Student: This site is crowded with carboxylates, and its few hydrophobic side chains lie among polar groups and glycines. How does a binder cover such a surface without leaving those groups short of partners?

Tutor: That is the problem posed by our target, the HicB-like antitoxin of toxin-antitoxin system domain-containing protein from Ferroplasma sp. Type II. All structures and binding effects here are computed by a model, not measured.

Student: The target sequence is: MRFTVVLEKDEDNIYVATVPALPGCISDGRTVEEAMSNIKEAIQGYIDDMKSDGEPIPHDIDIIGNVELNA

The starting nanobody, numbered sequentially rather than by an antibody scheme, is: QVQLQESGGGLVQAGGSLRLSCAVSGITISDAIMYWYRQAPGKQRELVAIITPHGHTWYADSAKGRFTISRDNTKNTVYLQMDNLKPEDTAVYYCNALFEGTNYWGQGTQVTVSS

Computed backbone of the complex, before any changes:
Amino acid sequence: MRFTVVLEKDEDNIYVATVPALPGCISDGRTVEEAMSNIKEAIQGYIDDMKSDGEPIPHDIDIIGNVELNA
Amino acid sequence: QVQLQESGGGLVQAGGSLRLSCAVSGITISDAIMYWYRQAPGKQRELVAIITPHGHTWYADSAKGRFTISRDNTKNTVYLQMDNLKPEDTAVYYCNALFEGTNYWGQGTQVTVSS
């Protein structure tokens, strides 16, 4: 199963990772690799908790798009 | 051994405040994702707040603007400041740590908000 992760770098150059399909699934890291590793663990914990509660697992988002504007 | 010990719960009137503490031993809290959960009688456990290893925070809609998660890395302790408490906040509050793929849980502390 797959989940889309969004990475954003903050003003201290720390990457914050969130998962659009899983509200409250968040972690961070000093590098992209660290943030991706940490969010993978967070996703697993999130999903395991949902399974223990008998909740259906959300589907990942369908599409990511980018729109470029002339400035 | 990893241990999480919650404290600071109790009985409070609506509109009041409480500060919960989660004293942690056996791991360093800045290497973990730290969570607060709560569970009211007859309801599923719900996520309330998160603080990430580098200090980023997240709050459930029910907690935003009223609850604040924080930590003191020198005391290896996580806090939940709860302001403007409502009867619907009545629950057992649990501290949880995700560290190196393993979840560690505290025993919970009771918060009761009377109207």

Tutor: Its CDR2 lies against the target's strands around Asp28, while CDR3 and the framework meet the helix bearing Glu41 and Asp49. Each candidate is compared with the parent, the best design so far. Swaps are always in the binder, and the residues they touch are the target's.

Student: Take I33M. In CDR1, Ile33 grazes Ile26, Ser27 and Ala42. Would dropping this candidate mean missing a better binder?

Tutor: No, drop it; predicted binding declines. Methionine rests against Ile26 and Ser27, but closer nonpolar contact may not repay the cost of fixing a flexible chain.

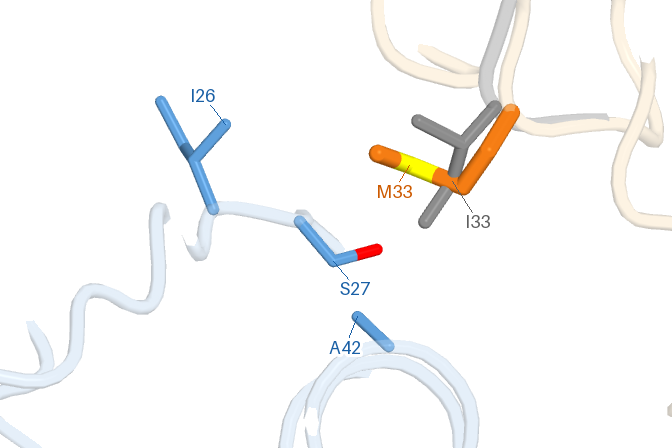
I33M near target Ile26, Ser27 and Ala42, with the old side chain gray, the new one orange and target residues blue. Each close-up shows one of several predicted models, with close polar atoms joined by dashes; the text counts only contacts that most of the models share.

Student: Thr52 in CDR2 sits against Ile26 and Ser27 and hydrogen-bonds to Asp28. Would T52W be preferred?

Tutor: No, the parent is predicted to bind far better. The candidate has no reliable docked arrangement. Tryptophan removes the hydroxyl and probably cannot fit so close to the strand.

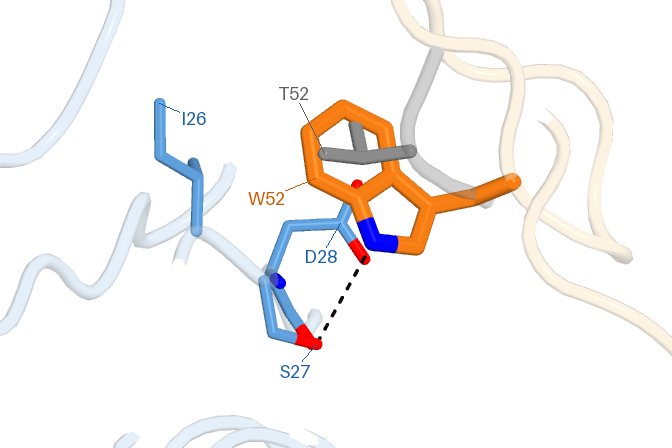
T52W with target Ile26, Ser27 and Asp28.

Student: Leu98 in CDR3 only brushes Glu41 and Ala42. Should L98A bind worse?

Tutor: Yes, far worse by prediction, with no convincing complex. Such light contacts hardly explain that; leucine may fill space against the helix or support its own loop.

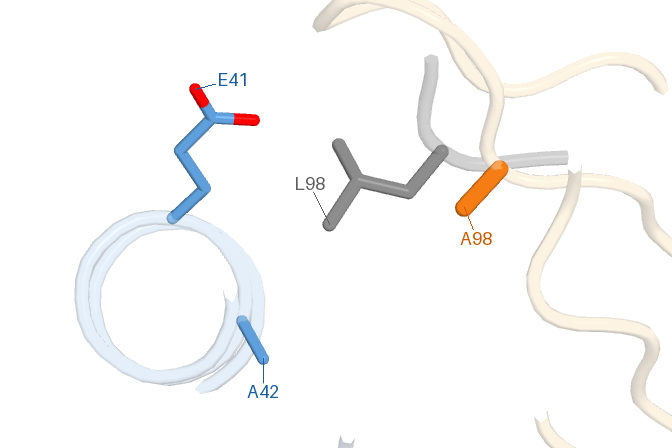
L98A with target Glu41 and Ala42.

Student: Consider I33Y/P53R/H54Y/T102A. Besides Ile33, it replaces Pro53, which skims Ser27 and Asp28; His54, which covers Ile14 and Asp28 through Arg30; and Thr102, with no steady contact. Do we lose anything by dropping it?

Tutor: No, modelled binding falls steeply, and its placement is uncertain. Three larger side chains may crowd the strand, but no single swap can be blamed.

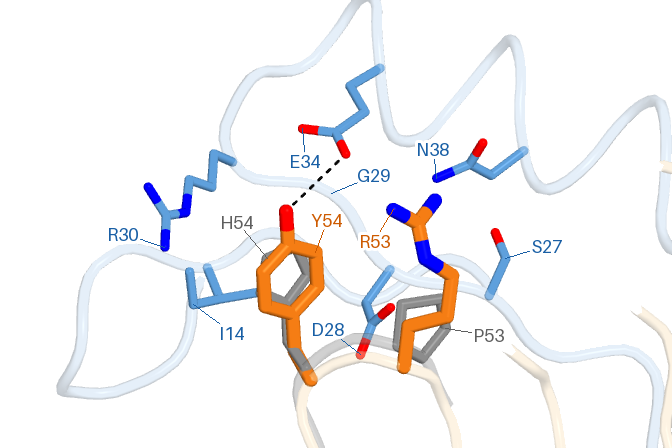
H54Y and P53R with target Ile14, Ser27, Asp28, Arg30 and Asn38.

Student: His56 in CDR2 hydrogen-bonds to Asp10 and Asp28 and lies on Ile14, Val16 and Asp28. Is H56N preferable?

Tutor: No, the parent should bind better in the model. Asparagine keeps both hydrogen bonds and the Val16 contact, and Ile33 settles onto Ala42, but packing against Ile14 and Asp28 disappears. The ring's surface seems to matter alongside its polarity.

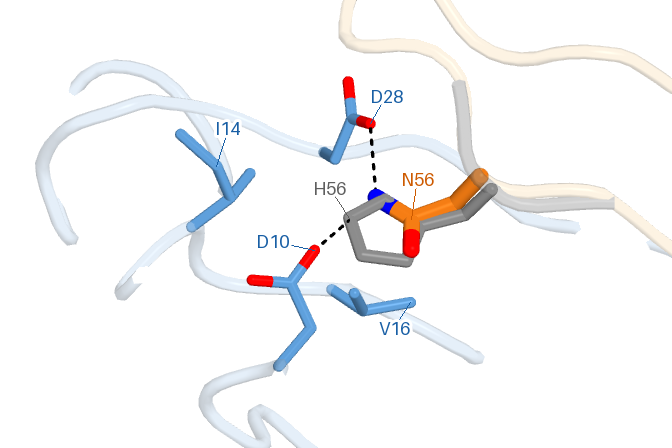
H56N with target Asp10, Ile14, Val16 and Asp28.

Student: Asn103 in CDR3 just reaches Gly45. Should N103Q bind worse?

Tutor: No, it is predicted to bind better, and becomes the parent. The longer amide also brushes Asp49, though contacts this faint don't really explain the gain.

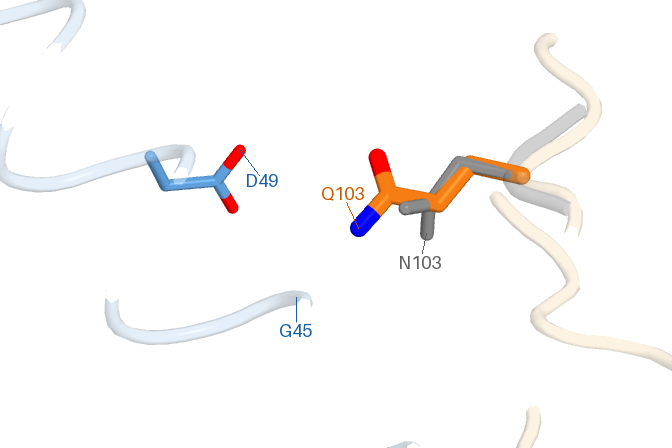
N103Q with target Gly45 and Asp49.

Student: In this parent, Ile33 rests on Ser27. Could I leave out I33Q?

Tutor: Keep it; predicted binding improves, so it is the new parent. Glutamine still leans on Ser27 and adds hydrogen bonds to it and to the Ile26 backbone, although Ile50 loses contact with Gly24. The amide probably satisfies polar groups that isoleucine and methionine merely cover.

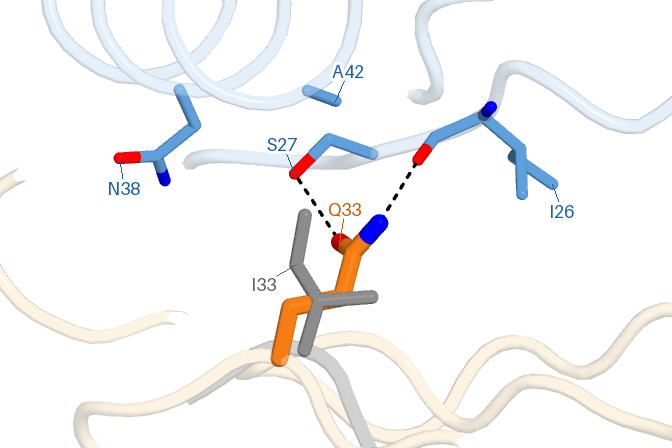
I33Q with target Ile26, Ser27, Asn38 and Ala42.

Student: Thr52 now nestles against Ile26, Ser27 and Asp28, still bonded to that aspartate. Would T52R be favored?

Tutor: No, it is expected to bind far worse, and the model cannot place it confidently. Even a charge complementary to Asp28 fails here, suggesting, as with tryptophan, too little room.

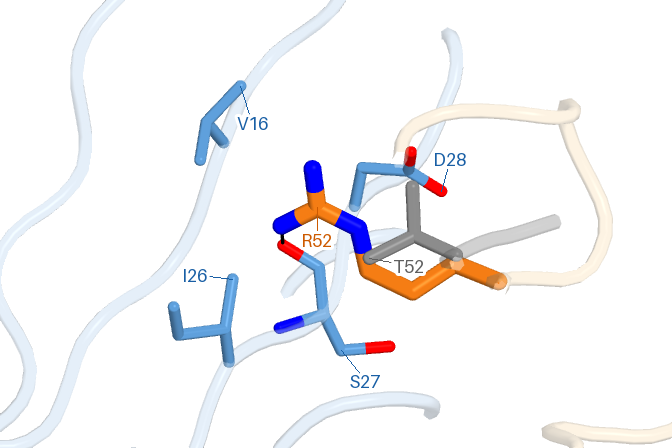
T52R with target Val16, Ile26, Ser27 and Asp28.

Student: Next is Y35G/P53S/H56Y/Q103I. Tyr35 grazes Ala42, Pro53 skims Ser27, Asp28 and Asn38, His56 bridges Asp10 and Asp28, and Gln103 brushes Gly45 and Asp49. Should it bind worse?

Tutor: Yes, the prediction is much worse. The binder shifts: Ile103 packs along the helix, but Gly35 and Ser53 make no steady contact, Tyr56 lacks histidine's two hydrogen bonds, and Gln33 leaves Ser27. The lost polar pairings may outweigh the new contacts, though the swaps can't be separated.

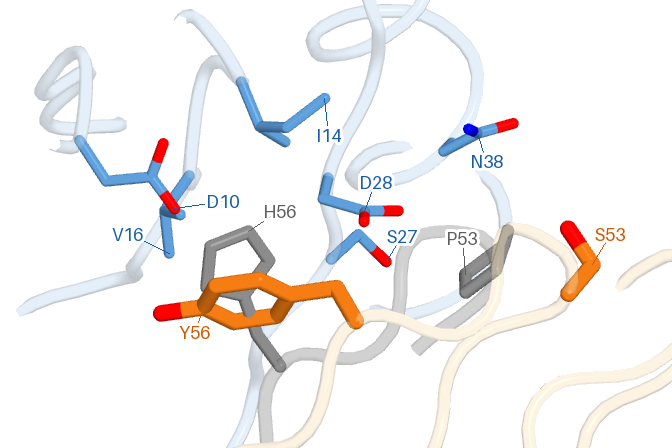
H56Y and P53S with target Asp10, Ile14, Val16, Asp28 and Asn38.

Student: What about S30T/P53K/H54Y/E100D? Ser30 has no steady partner, Pro53 touches lightly, His54 bonds to Glu34 and through its backbone to Asp28, and Glu100 grazes Glu41. Would discarding it cost us?

Tutor: Yes, keep it; it is predicted to bind better and becomes the parent. Lys53 hydrogen-bonds to Asn38 and, through its backbone, to Asp28. Tyr54 keeps histidine's bonds and adds packing on Glu34, while framework Gln44 bonds to the backbone of target Asp53. Thr30 makes no steady contact, and Asp100 sits near the like-charged Glu41. Lysine is a plausible contributor, but the credit belongs to the set.

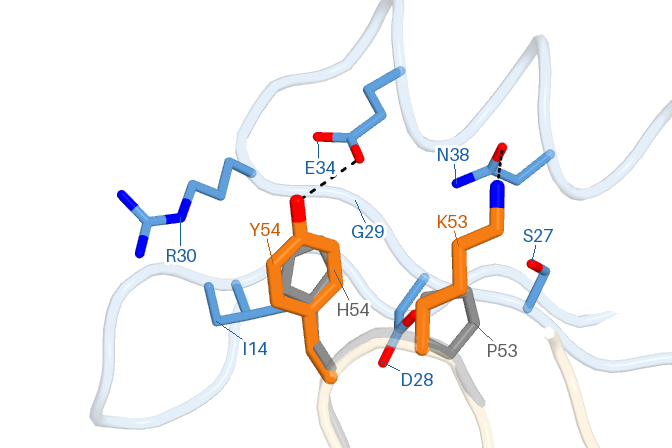
H54Y and P53K with target Ile14, Asp28, Arg30, Glu34 and Asn38.

Student: Trp58 in CDR2 lies over Gly24. Would W58Y be preferred?

Tutor: No, neither is predicted to bind better, so the parent stays. Tyrosine covers Gly24 too; either flat ring seems to suit a spot with no side chain in the way.

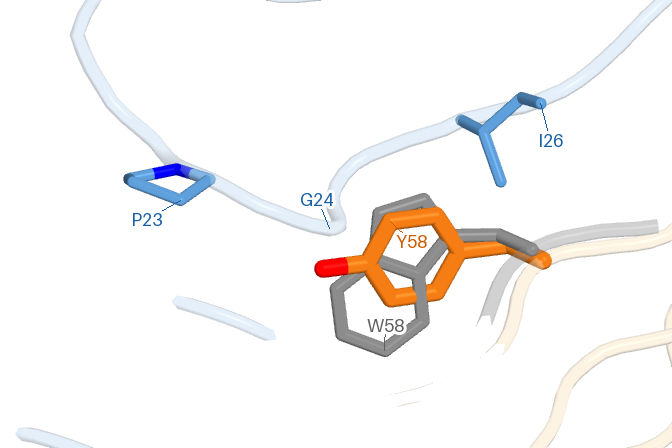
W58Y with target Pro23, Gly24 and Ile26.

Student: Tyr54 spreads across Ile14, Asp28, Gly29, Arg30 and Glu34. Should Y54S bind worse?

Tutor: Yes, far worse in the model. Serine keeps the backbone bond to Asp28 and adds another bond there, but loses all that packing and the Glu34 bond. Gln33 and His56 also lose some packing. One extra hydrogen bond apparently cannot replace a broad ring.

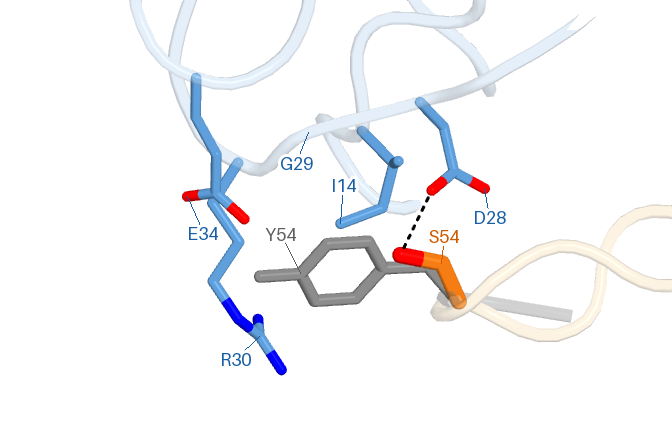
Y54S with target Ile14, Asp28, Gly29, Arg30 and Glu34.

Student: Q33V/T52P/Y54H/Q103N changes the glutamine bonded to Ile26 and Ser27, the threonine bonded to Asp28, that broad tyrosine, and the glutamine near Gly45. Would I miss a better binder by skipping it?

Tutor: No, predicted binding drops sharply. His54 keeps tyrosine's contacts, Asn103 bonds to the Gly45 backbone, and binder Arg45 and Lys53 gain salt bridges. However, Val33 and Pro52 lose their predecessors' hydrogen bonds to the strand, and two framework bonds go too. Those losses may dominate, though none is isolated.

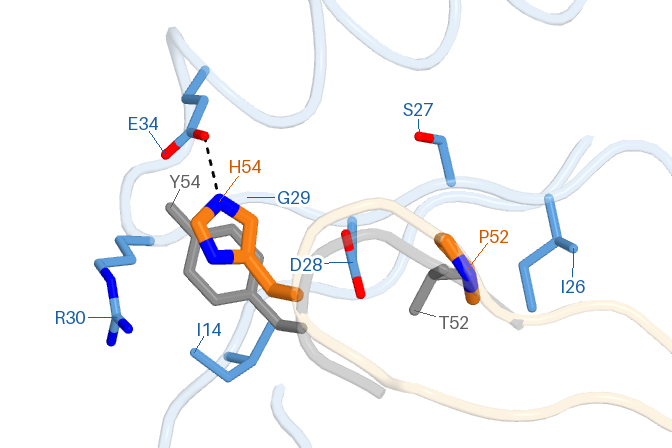
Y54H and T52P with target Ile14, Ile26, Ser27, Asp28 and Glu34.

Student: Tyr35 grazes Ala42, Trp58 covers Gly24, Leu98 now packs against Glu41 and Ala42, and Asp100 is near Glu41. Is Y35S/W58D/L98K/D100N preferable?

Tutor: No, the parent is expected to bind far better, and no trustworthy complex emerges. Removing two rings and a leucine together probably sacrifices more than relieving the charge repulsion could return.

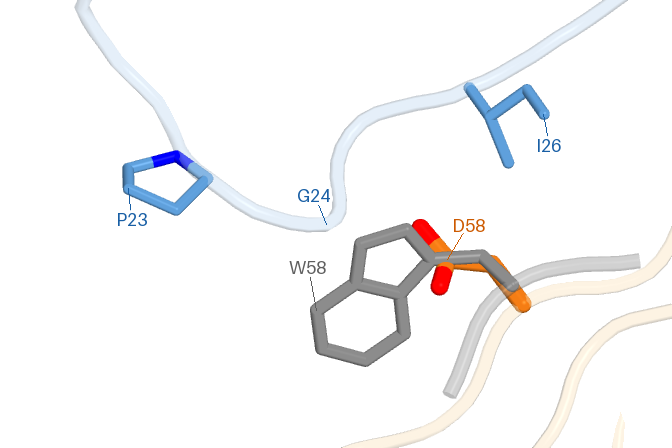
W58D with target Pro23, Gly24 and Ile26.

Student: Ile50 in CDR2 sits against Ile26. Should I50F bind worse?

Tutor: Yes, the computed decline is large. Phenylalanine touches both Ile26 and Gly24, yet Gln44 loses its bond to the target's Asp53 backbone. The ring may wedge the surfaces apart, though the contacts alone don't account for so large a drop.

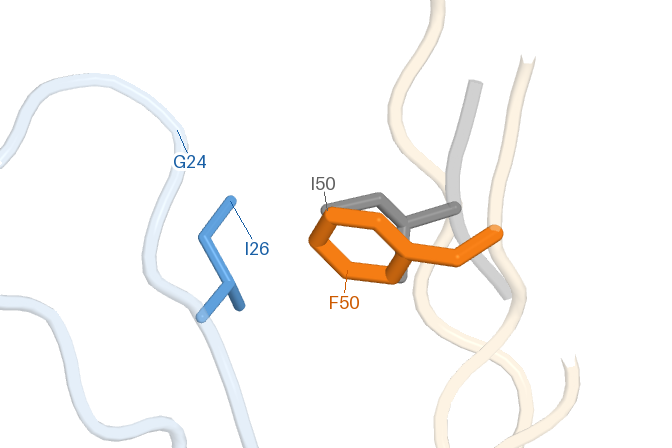
I50F with target Gly24 and Ile26.

Student: Y54H alone replaces the ring spanning Ile14 to Glu34. Would omitting it lose us a better binder?

Tutor: No, predicted binding is about the same, and Tyr54 stays. Histidine keeps both hydrogen bonds and all the packing except on Glu34. Either ring seems adequate, so the earlier four-swap gain probably owes little to tyrosine.

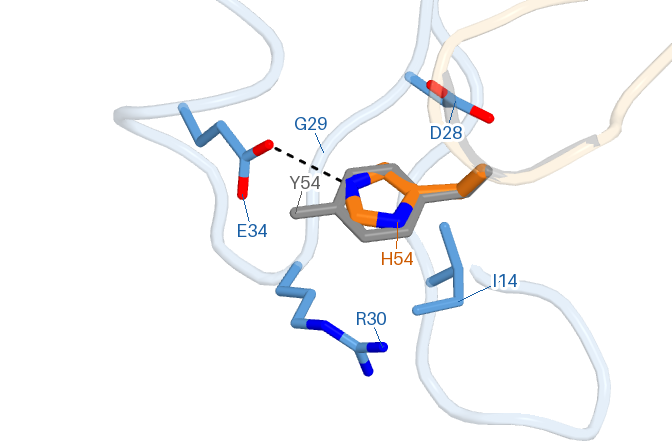
Y54H with target Ile14, Asp28, Gly29, Arg30 and Glu34.

Student: Lys53 holds Asp28 and Asn38, Tyr54 covers the neighboring patch, and Leu98 and Asp100 face Glu41. Would K53R/Y54R/L98K/D100N be favored?

Tutor: No, it is predicted to bind much worse. Arg54 forms a salt bridge with Glu34 but approaches the positive Arg30. Arg53 loses lysine's hydrogen bonds, Lys98 only grazes Asp49, Asn100 has no steady partner, and Gln33 leaves Ser27. Whichever swap matters most, added positive charge seems a poor substitute for fit.

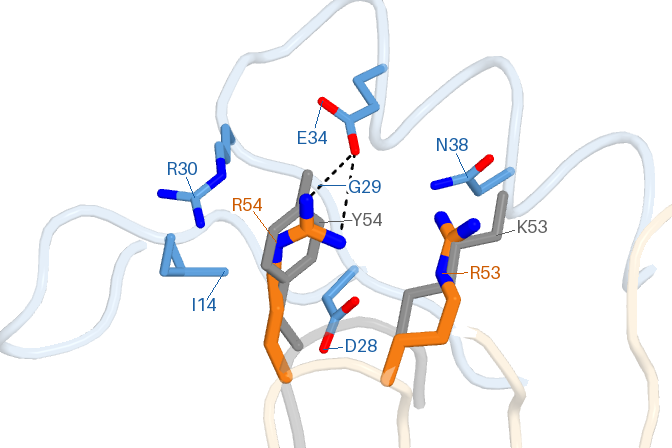
Y54R and K53R with target Ile14, Asp28, Arg30, Glu34 and Asn38.

Student: Gly55 in CDR2 makes only glancing contact with Asp28. Should G55D bind worse?

Tutor: No, about the same by prediction, so the parent stays. Aspartate hardly touches Asp28 either, and its charge presumably points toward solvent.

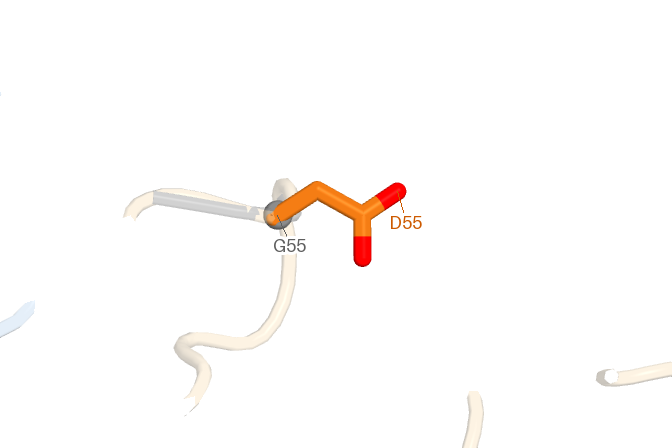
G55D, with no target residue near enough to be drawn.

Student: Which design comes out best overall?

Tutor: The one carrying S30T/I33Q/P53K/H54Y/E100D/N103Q. It is predicted to bind far better than the start, with a confidently modelled interface.

Its sequence is: QVQLQESGGGLVQAGGSLRLSCAVSGITITDAQMYWYRQAPGKQRELVAIITKYGHTWYADSAKGRFTISRDNTKNTVYLQMDNLKPEDTAVYYCNALFDGTQYWGQGTQVTVSS

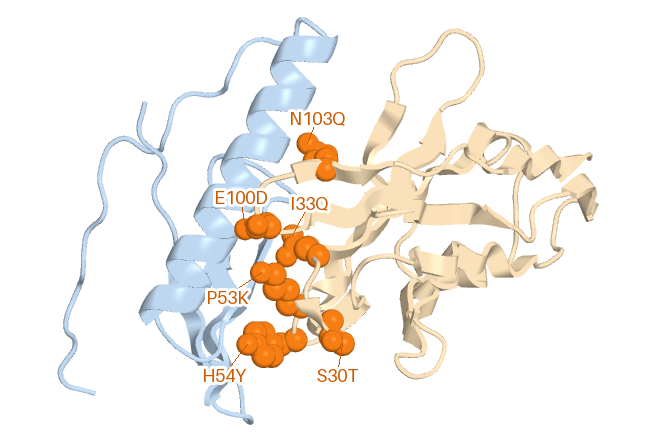
The whole final complex, target pale blue and binder pale orange, with side chains that differ from the start as orange spheres.

Student: So what does this target want from a binder?

Tutor: The predictions favor a close, hydrogen-bonded fit along the target's Ile26 to Asp28 strand. On the binder, that means an amide at 33, a small hydroxyl-bearing residue at 52, and histidine at 56 joining Asp10 and Asp28 while covering Ile14 and Val16. Position 54 wants a ring that can bond to Glu34, either tyrosine or histidine. Lysine at 53 reaches Asn38, though its benefit is seen only with other swaps.

Around that core, they favor isoleucine at 50, tryptophan or tyrosine at 58, leucine at 98 and glutamine at 103. Binder Tyr37, Gln44 and Gly101 add bonds to target Asp49, Asp53 and Glu41, respectively, but are never varied. The predictions argue against extra bulk at 50 or 52, against shrinking 54, 56 or 98, and against trading fitted contacts for positive charge just because the target is acidic.